Student: The target is a DUF3022 domain-containing protein from Trinickia.

Target sequence: MTAALDVRPSVVEIEHALSKSFPYPSTAITHVTDSRGVVTIRVSWVASAATMSILDSRCALNLVFEPEATARYAALRGADRLRAREGLRTLAEDEVRAHLPTGDSDLTECNLTVGVRASTIDEAVRGRA

Starting nanobody, numbered sequentially: EVQLAESGGGLVEPGGSLRLSCAASGRISGINQVGWGRQAPGKQRELVATILFPFLTNYVDSVKGRFTISRDNAKNTVYLQMNSLKPEDTAVYYCNALVQVGSDRYEHSWGQGTQVTVSS

Predicted structure:
Amino acid sequence: MTAALDVRPSVVEIEHALSKSFPYPSTAITHVTDSRGVVTIRVSWVASAATMSILDSRCALNLVFEPEATARYAALRGADRLRAREGLRTLAEDEVRAHLPTGDSDLTECNLTVGVRASTIDEAVRGRA
Amino acid sequence: EVQLAESGGGLVEPGGSLRLSCAASGRISGINQVGWGRQAPGKQRELVATILFPFLTNYVDSVKGRFTISRDNAKNTVYLQMNSLKPEDTAVYYCNALVQVGSDRYEHSWGQGTQVTVSS
């Protein structure tokens, strides 16, 4: 008997956590799952630089979950599961804070990608020290 | 439509401080980015401070370390704390919001402005 793990509830929980930092409806949060079970959660928005001369940038943060990472999250329970999704929200904030290009008229898009591995889930459970 | 109302401007000596406030009302659920712009005499309006999401702020170099933008979502209010003011900070200051007005369409909304004058 081979059972495919249904990760849809886990993805929805993580998207909901992300929405606390990236508010709907001004920010779109979507996901796709490829044939290998890799889930990509994409958070997208529009931003302007701190000058009137700079065009709006269309930006996205992509969280790319290896199947093992999604399965690791799905196996968590109770407080650990909550800490994991809150830790992933913090990871997303930190990535945007550290790497988002500030406005520049020669940028048409800004895209950030973070790989989420099983170890990433474990780190999120432990929180930041 | 988002409505923005500024307050807190005035006359201040060099080195002094002011705190500007901006009350937002109307359709505020679509606000993704808020900011403060300014327009000095004879110059174009420029955004000088923005806050994108509660955790992300940006400033033009001329005000870094002196100005702090903040947002109180419970009051739908945006603040600009201006310290160590210089004569070149003299301008009309405008609150700004980047607002979603369609499925893939964003527009800036501006307040009416508040005068800040830095003079001895």

Tutor: All structures and binding effects here come from computational prediction, not laboratory measurement.

Student: With P54T, N58R, S103E and Y106L, is binding tightened or loosened?

Tutor: Tightened, the predictions suggest, so this becomes the running best. In the binder's CDR2, Thr54 rests against target Pro23, whereas proline only grazed Ser21. The longer Arg58 keeps asparagine's contact with target Thr102 and adds a hydrogen bond to the Leu100 backbone. In CDR3, Leu106 meets target Val46 as tyrosine did, and Glu103 contributes little contact. The pose also shifts, and no edit can be credited alone.

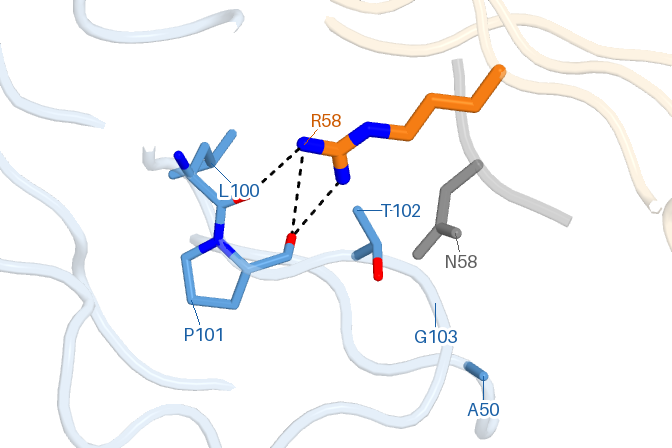
N58R near target Leu100 and Thr102, with the old side chain gray, the new one orange and target residues blue. Only one of the repeated predictions is pictured each time, with dashes for its possible hydrogen bonds; the description keeps to bonds found in a majority of the models.

Student: Do F53M and L98Y reduce affinity?

Tutor: Yes, predicted affinity falls sharply. The binder's Phe53 lies against target Phe22, Pro23 and Trp45; methionine trades Pro23 for Thr27. Tyr98 touches target Ser48 just as leucine did. A flat ring may suit the aromatic patch better than a flexible chain, though either edit could be responsible.

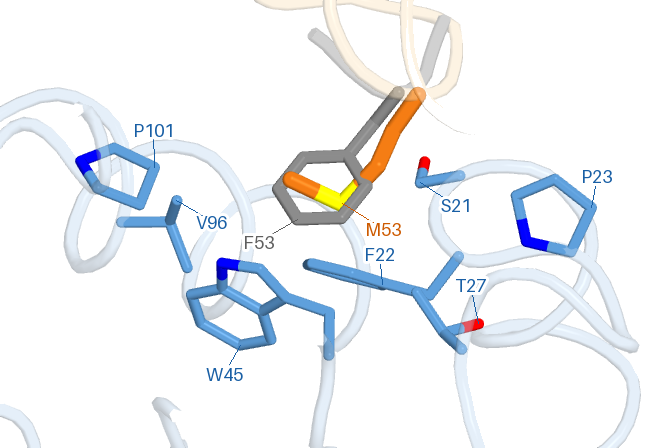
F53M beside target Phe22, Pro23, Thr27 and Trp45.

Student: Would the mutant with G30Q, N32I, Q33N and R58Y bind less well than the running best?

Tutor: Yes, much less well in the prediction. In CDR1, Gln30 loses glycine's backbone hydrogen bond to target Ser26, Ile32 gives up bonds to Ser26 and Thr27, and Asn33 loses a faint contact with Ser48. Tyr58 merely brushes target Gly103, abandoning arginine's hold on Leu100 and Thr102.

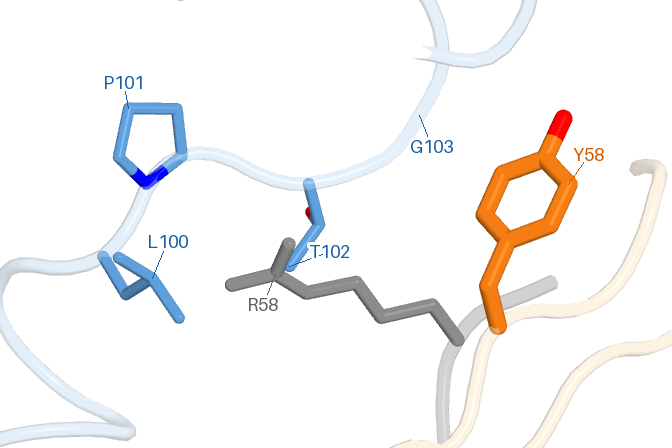
R58Y beside target Leu100 through Gly103.

Student: Would N32I alone help or hurt?

Tutor: It is predicted to help, and is carried forward. Isoleucine cannot make asparagine's side-chain hydrogen bonds, but it lies against target Ser26 and Trp45, and covering that ring may compensate. The binder's Ser29 also gains contact with target Pro25, and Thr54 bonds to the Ser21 backbone. The previous loss therefore probably came from the other edits, or their combination.

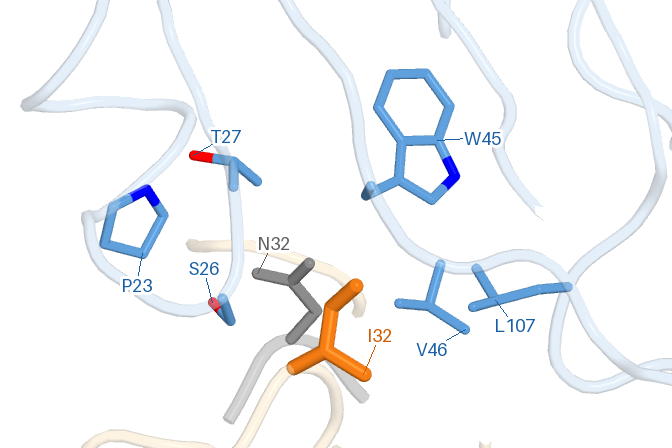
N32I near target Ser26, Thr27 and Trp45.

Student: After T54D and R58N, how well does this binder bind?

Tutor: Far less well, by prediction. Thr54 bonded to the backbone of target Lys20 and Ser21 and touched Pro23; aspartate makes no lasting contact. Asn58 still meets target Thr102 but loses arginine's bond, by now to the Pro101 backbone, and the pose shifts. Exposed backbone carbonyls need hydrogen-bond donors, which may explain it: aspartate's side chain offers none, and asparagine's reach is short.

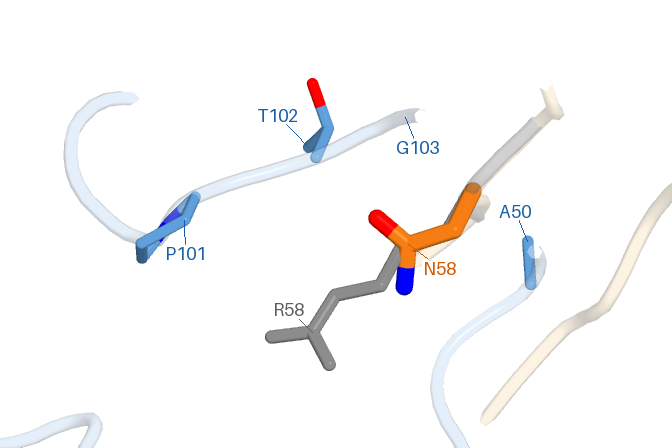
R58N near target Pro101 and Thr102, with the old binder laid onto the new pose.

Student: Estimate whether F53V and F55R improve, impair or maintain binding.

Tutor: They are expected to impair it severely, and no reliable complex emerges. The binder's Phe53 covered target Phe22, Thr27 and Trp45, while Phe55 met Ser21, Phe22, Glu93 and Val96. Small valine and charged arginine plausibly cannot replace that broad nonpolar packing.

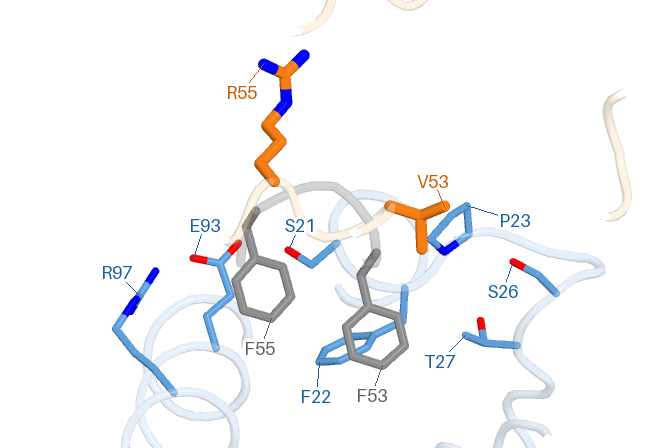
F53V and F55R laid onto the earlier pose, near target Phe22, Glu93 and Arg97.

Student: Do T54Y and L56F tighten or loosen binding?

Tutor: They loosen it greatly in the prediction, leaving the binder's placement uncertain. Thr54 sat close against the target backbone at Lys20 and Ser21, and Leu56 leaned on target Arg97. Bulky rings might crowd these spots, but there are no trustworthy new contacts to confirm it.

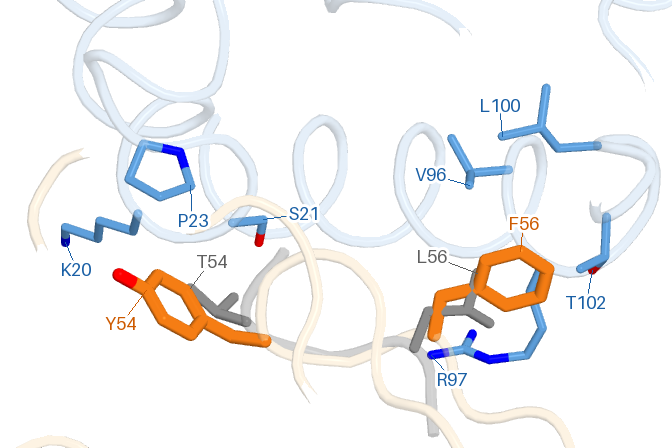
T54Y and L56F near target Lys20, Ser21 and Arg97.

Student: Do I32Q and R105N reduce affinity?

Tutor: No, predicted affinity rises, and this mutant becomes the running best. Gln32 gives up isoleucine's contact with target Trp45 but keeps Ser26, and its amide bonds to the Val46 backbone. In CDR3, residue 105 only skims target Val46 before and after. The new bond is a plausible cause, although R105N could contribute.

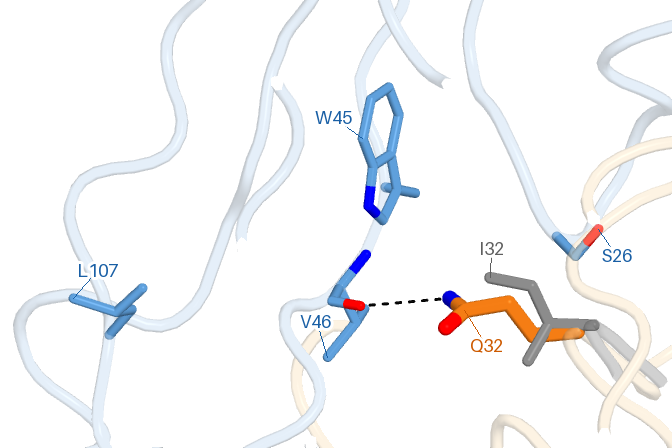
I32Q near target Ser26, Trp45 and Val46.

Student: Would Q32S, L52M, T54H and D104N give a weaker binder than the running best?

Tutor: Yes, a far weaker one, as modelled. The short Ser32 loses the bond to target Val46, and His54 only grazes Lys20, forfeiting threonine's backbone bonds. The binder's Asp104 formed a salt bridge with the target's own Arg58, which neutral asparagine reduces to a hydrogen bond. Met52 reaches target Trp45, where leucine only brushed Leu100, but that apparently cannot offset the losses.

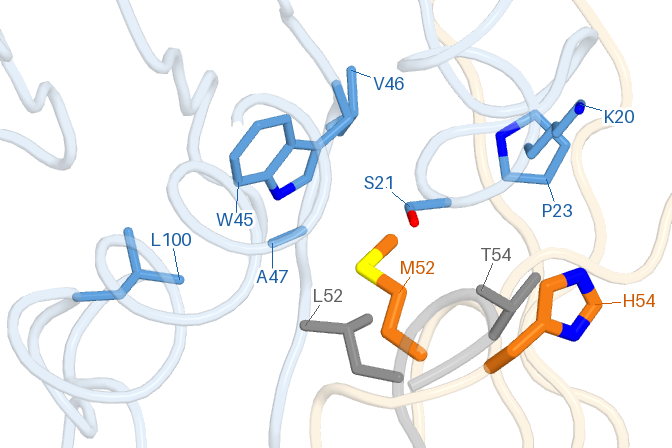
T54H and L52M near target Lys20, Pro23 and Trp45.

Student: Would S29D, F53L, R58G and D104T help or hurt?

Tutor: They are predicted to hurt badly, with no dependable docking position. Together they put a charge where Ser29 met target Pro25, remove the ring against Phe22 and Trp45, delete the side chain bonding to Leu100 and Pro101, and take away the salt bridge's acid. Their separate costs are unknown.

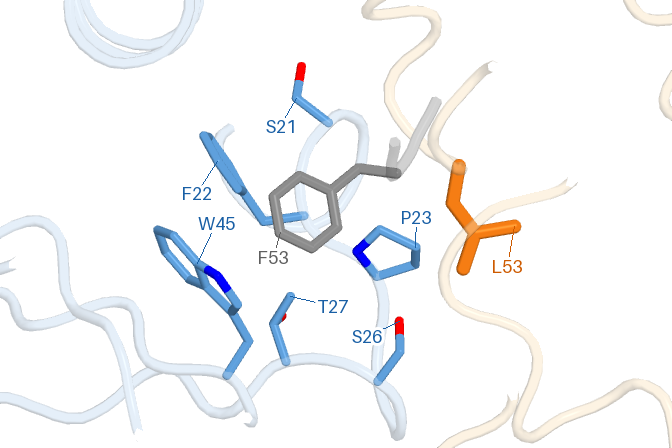
F53L laid onto the earlier pose, near target Phe22, Thr27 and Trp45.

Student: After T54S, how well does it bind?

Tutor: Less well than the running best, the prediction says. Serine keeps the hydroxyl and the bonds to the target's Lys20 and Ser21 backbone, but loses contact with Pro23. The binder's Arg58 also drops its bond to target Pro101. This suggests that threonine's methyl group matters, perhaps seating the loop against the proline ring.

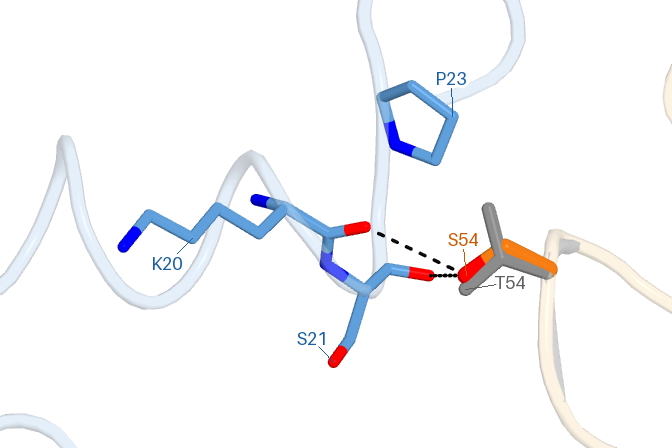
T54S beside target Lys20, Ser21 and Pro23.

Student: Estimate the effect of L52D, F55I, R58I and L106Q.

Tutor: Predicted binding is heavily impaired, and the pose is unresolved. Leu52 near target Leu100 and Leu106 against Val46 and Ser48 both turn polar. Ile55 lacks the ring that met target Phe22 and Val96, and Ile58 has no side-chain donor for the Leu100 and Pro101 backbone. Any of these could contribute.

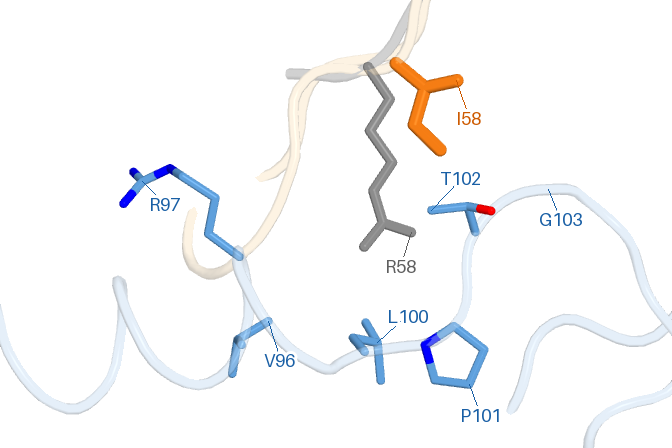
R58I laid onto the earlier pose, near target Leu100, Pro101 and Thr102.

Student: With S29M and R58V, is binding tightened or loosened?

Tutor: Greatly loosened, going by the prediction. Met29 loses serine's contact with target Pro25. Val58 still touches target Thr102, but arginine's bonds to Leu100 and Pro101 disappear and the pose moves. As with asparagine there, touching Thr102 seems a poor substitute for reaching the backbone, though Met29 may share the blame.

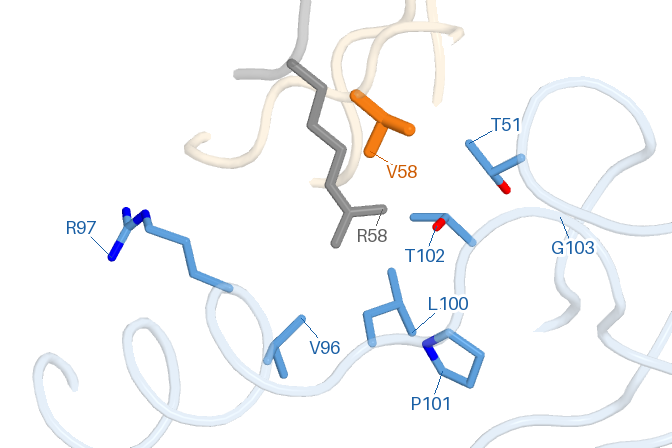
R58V near target Leu100, Pro101 and Thr102.

Student: Do F53Y, F55Y, L56I and L106P reduce affinity?

Tutor: Yes, predicted affinity drops steeply, and no credible arrangement appears. The tyrosines keep the rings that flanked target Phe22 but add hydroxyls, which can be costly to bury. Ile56 reshapes the side chain that met target Arg97, and Pro106 might distort CDR3 beside Val46. These explanations remain guesses.

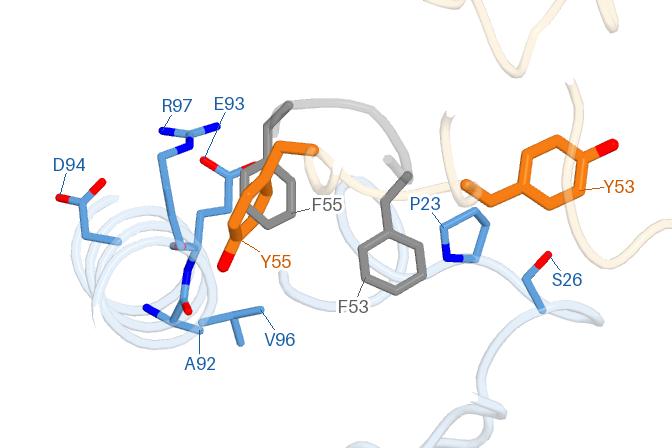
F55Y and F53Y near target Pro23, Glu93 and Val96.

Student: Would the mutant with L52F and F55K bind less well than the running best?

Tutor: Yes, far less well by prediction, again without a convincing pose. Phe52 adds bulk where leucine only brushed target Leu100. Lys55 replaces the ring against target Phe22 and Val96, and nearby Glu93 apparently does not make a positive charge worthwhile, echoing the mutant with Arg55.

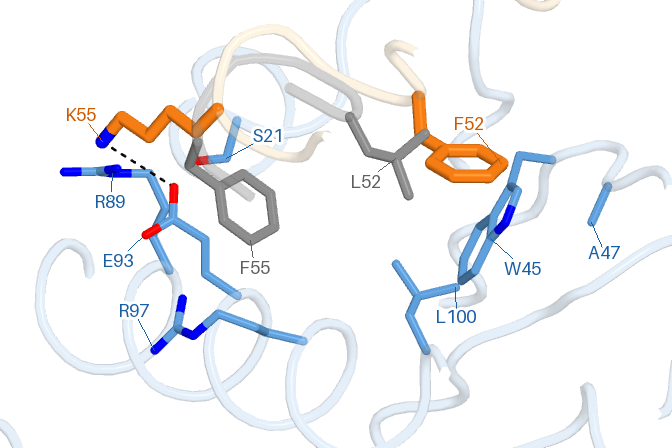
F55K and L52F near target Trp45, Glu93 and Arg97.

Student: Which design is best overall, and what does this target want?

Tutor: The best carries N32Q, P54T, N58R, S103E, R105N and Y106L. It is predicted to bind far better than the start, with a confidently modelled interface.

Final sequence: EVQLAESGGGLVEPGGSLRLSCAASGRISGIQQVGWGRQAPGKQRELVATILFTFLTRYVDSVKGRFTISRDNAKNTVYLQMNSLKPEDTAVYYCNALVQVGEDNLEHSWGQGTQVTVSS

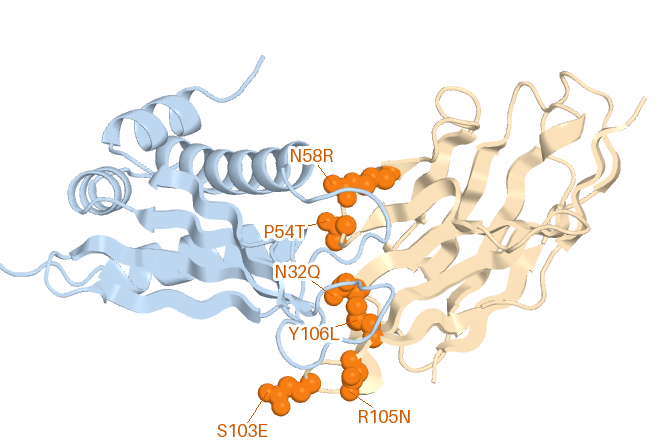
The final complex, with the target pale blue, the binder pale orange and side chains that differ from the start as orange spheres.

Tutor: The predictions favor a CDR2 that combines nonpolar packing with hydrogen bonds to the target's backbone. The binder's Phe53 and Phe55 cover target Phe22, Trp45 and Val96, and Leu56 leans on Arg97. Thr54 supplies a hydroxyl for target Lys20 and Ser21 and a methyl for Pro23, while the long Arg58 reaches Leu100 and Pro101.

Around this core, they favor the binder's small Ser29 against target Pro25, Gln32 bonding to Val46, Leu106 against Val46 and Ser48, and acidic Asp104 opposite the target's Arg58.

They argue against replacing either phenylalanine, putting bulk or charge at binder position 54, or giving up arginine at 58. Only N32I and T54S appear alone, so the other preferences are inferred from combined edits.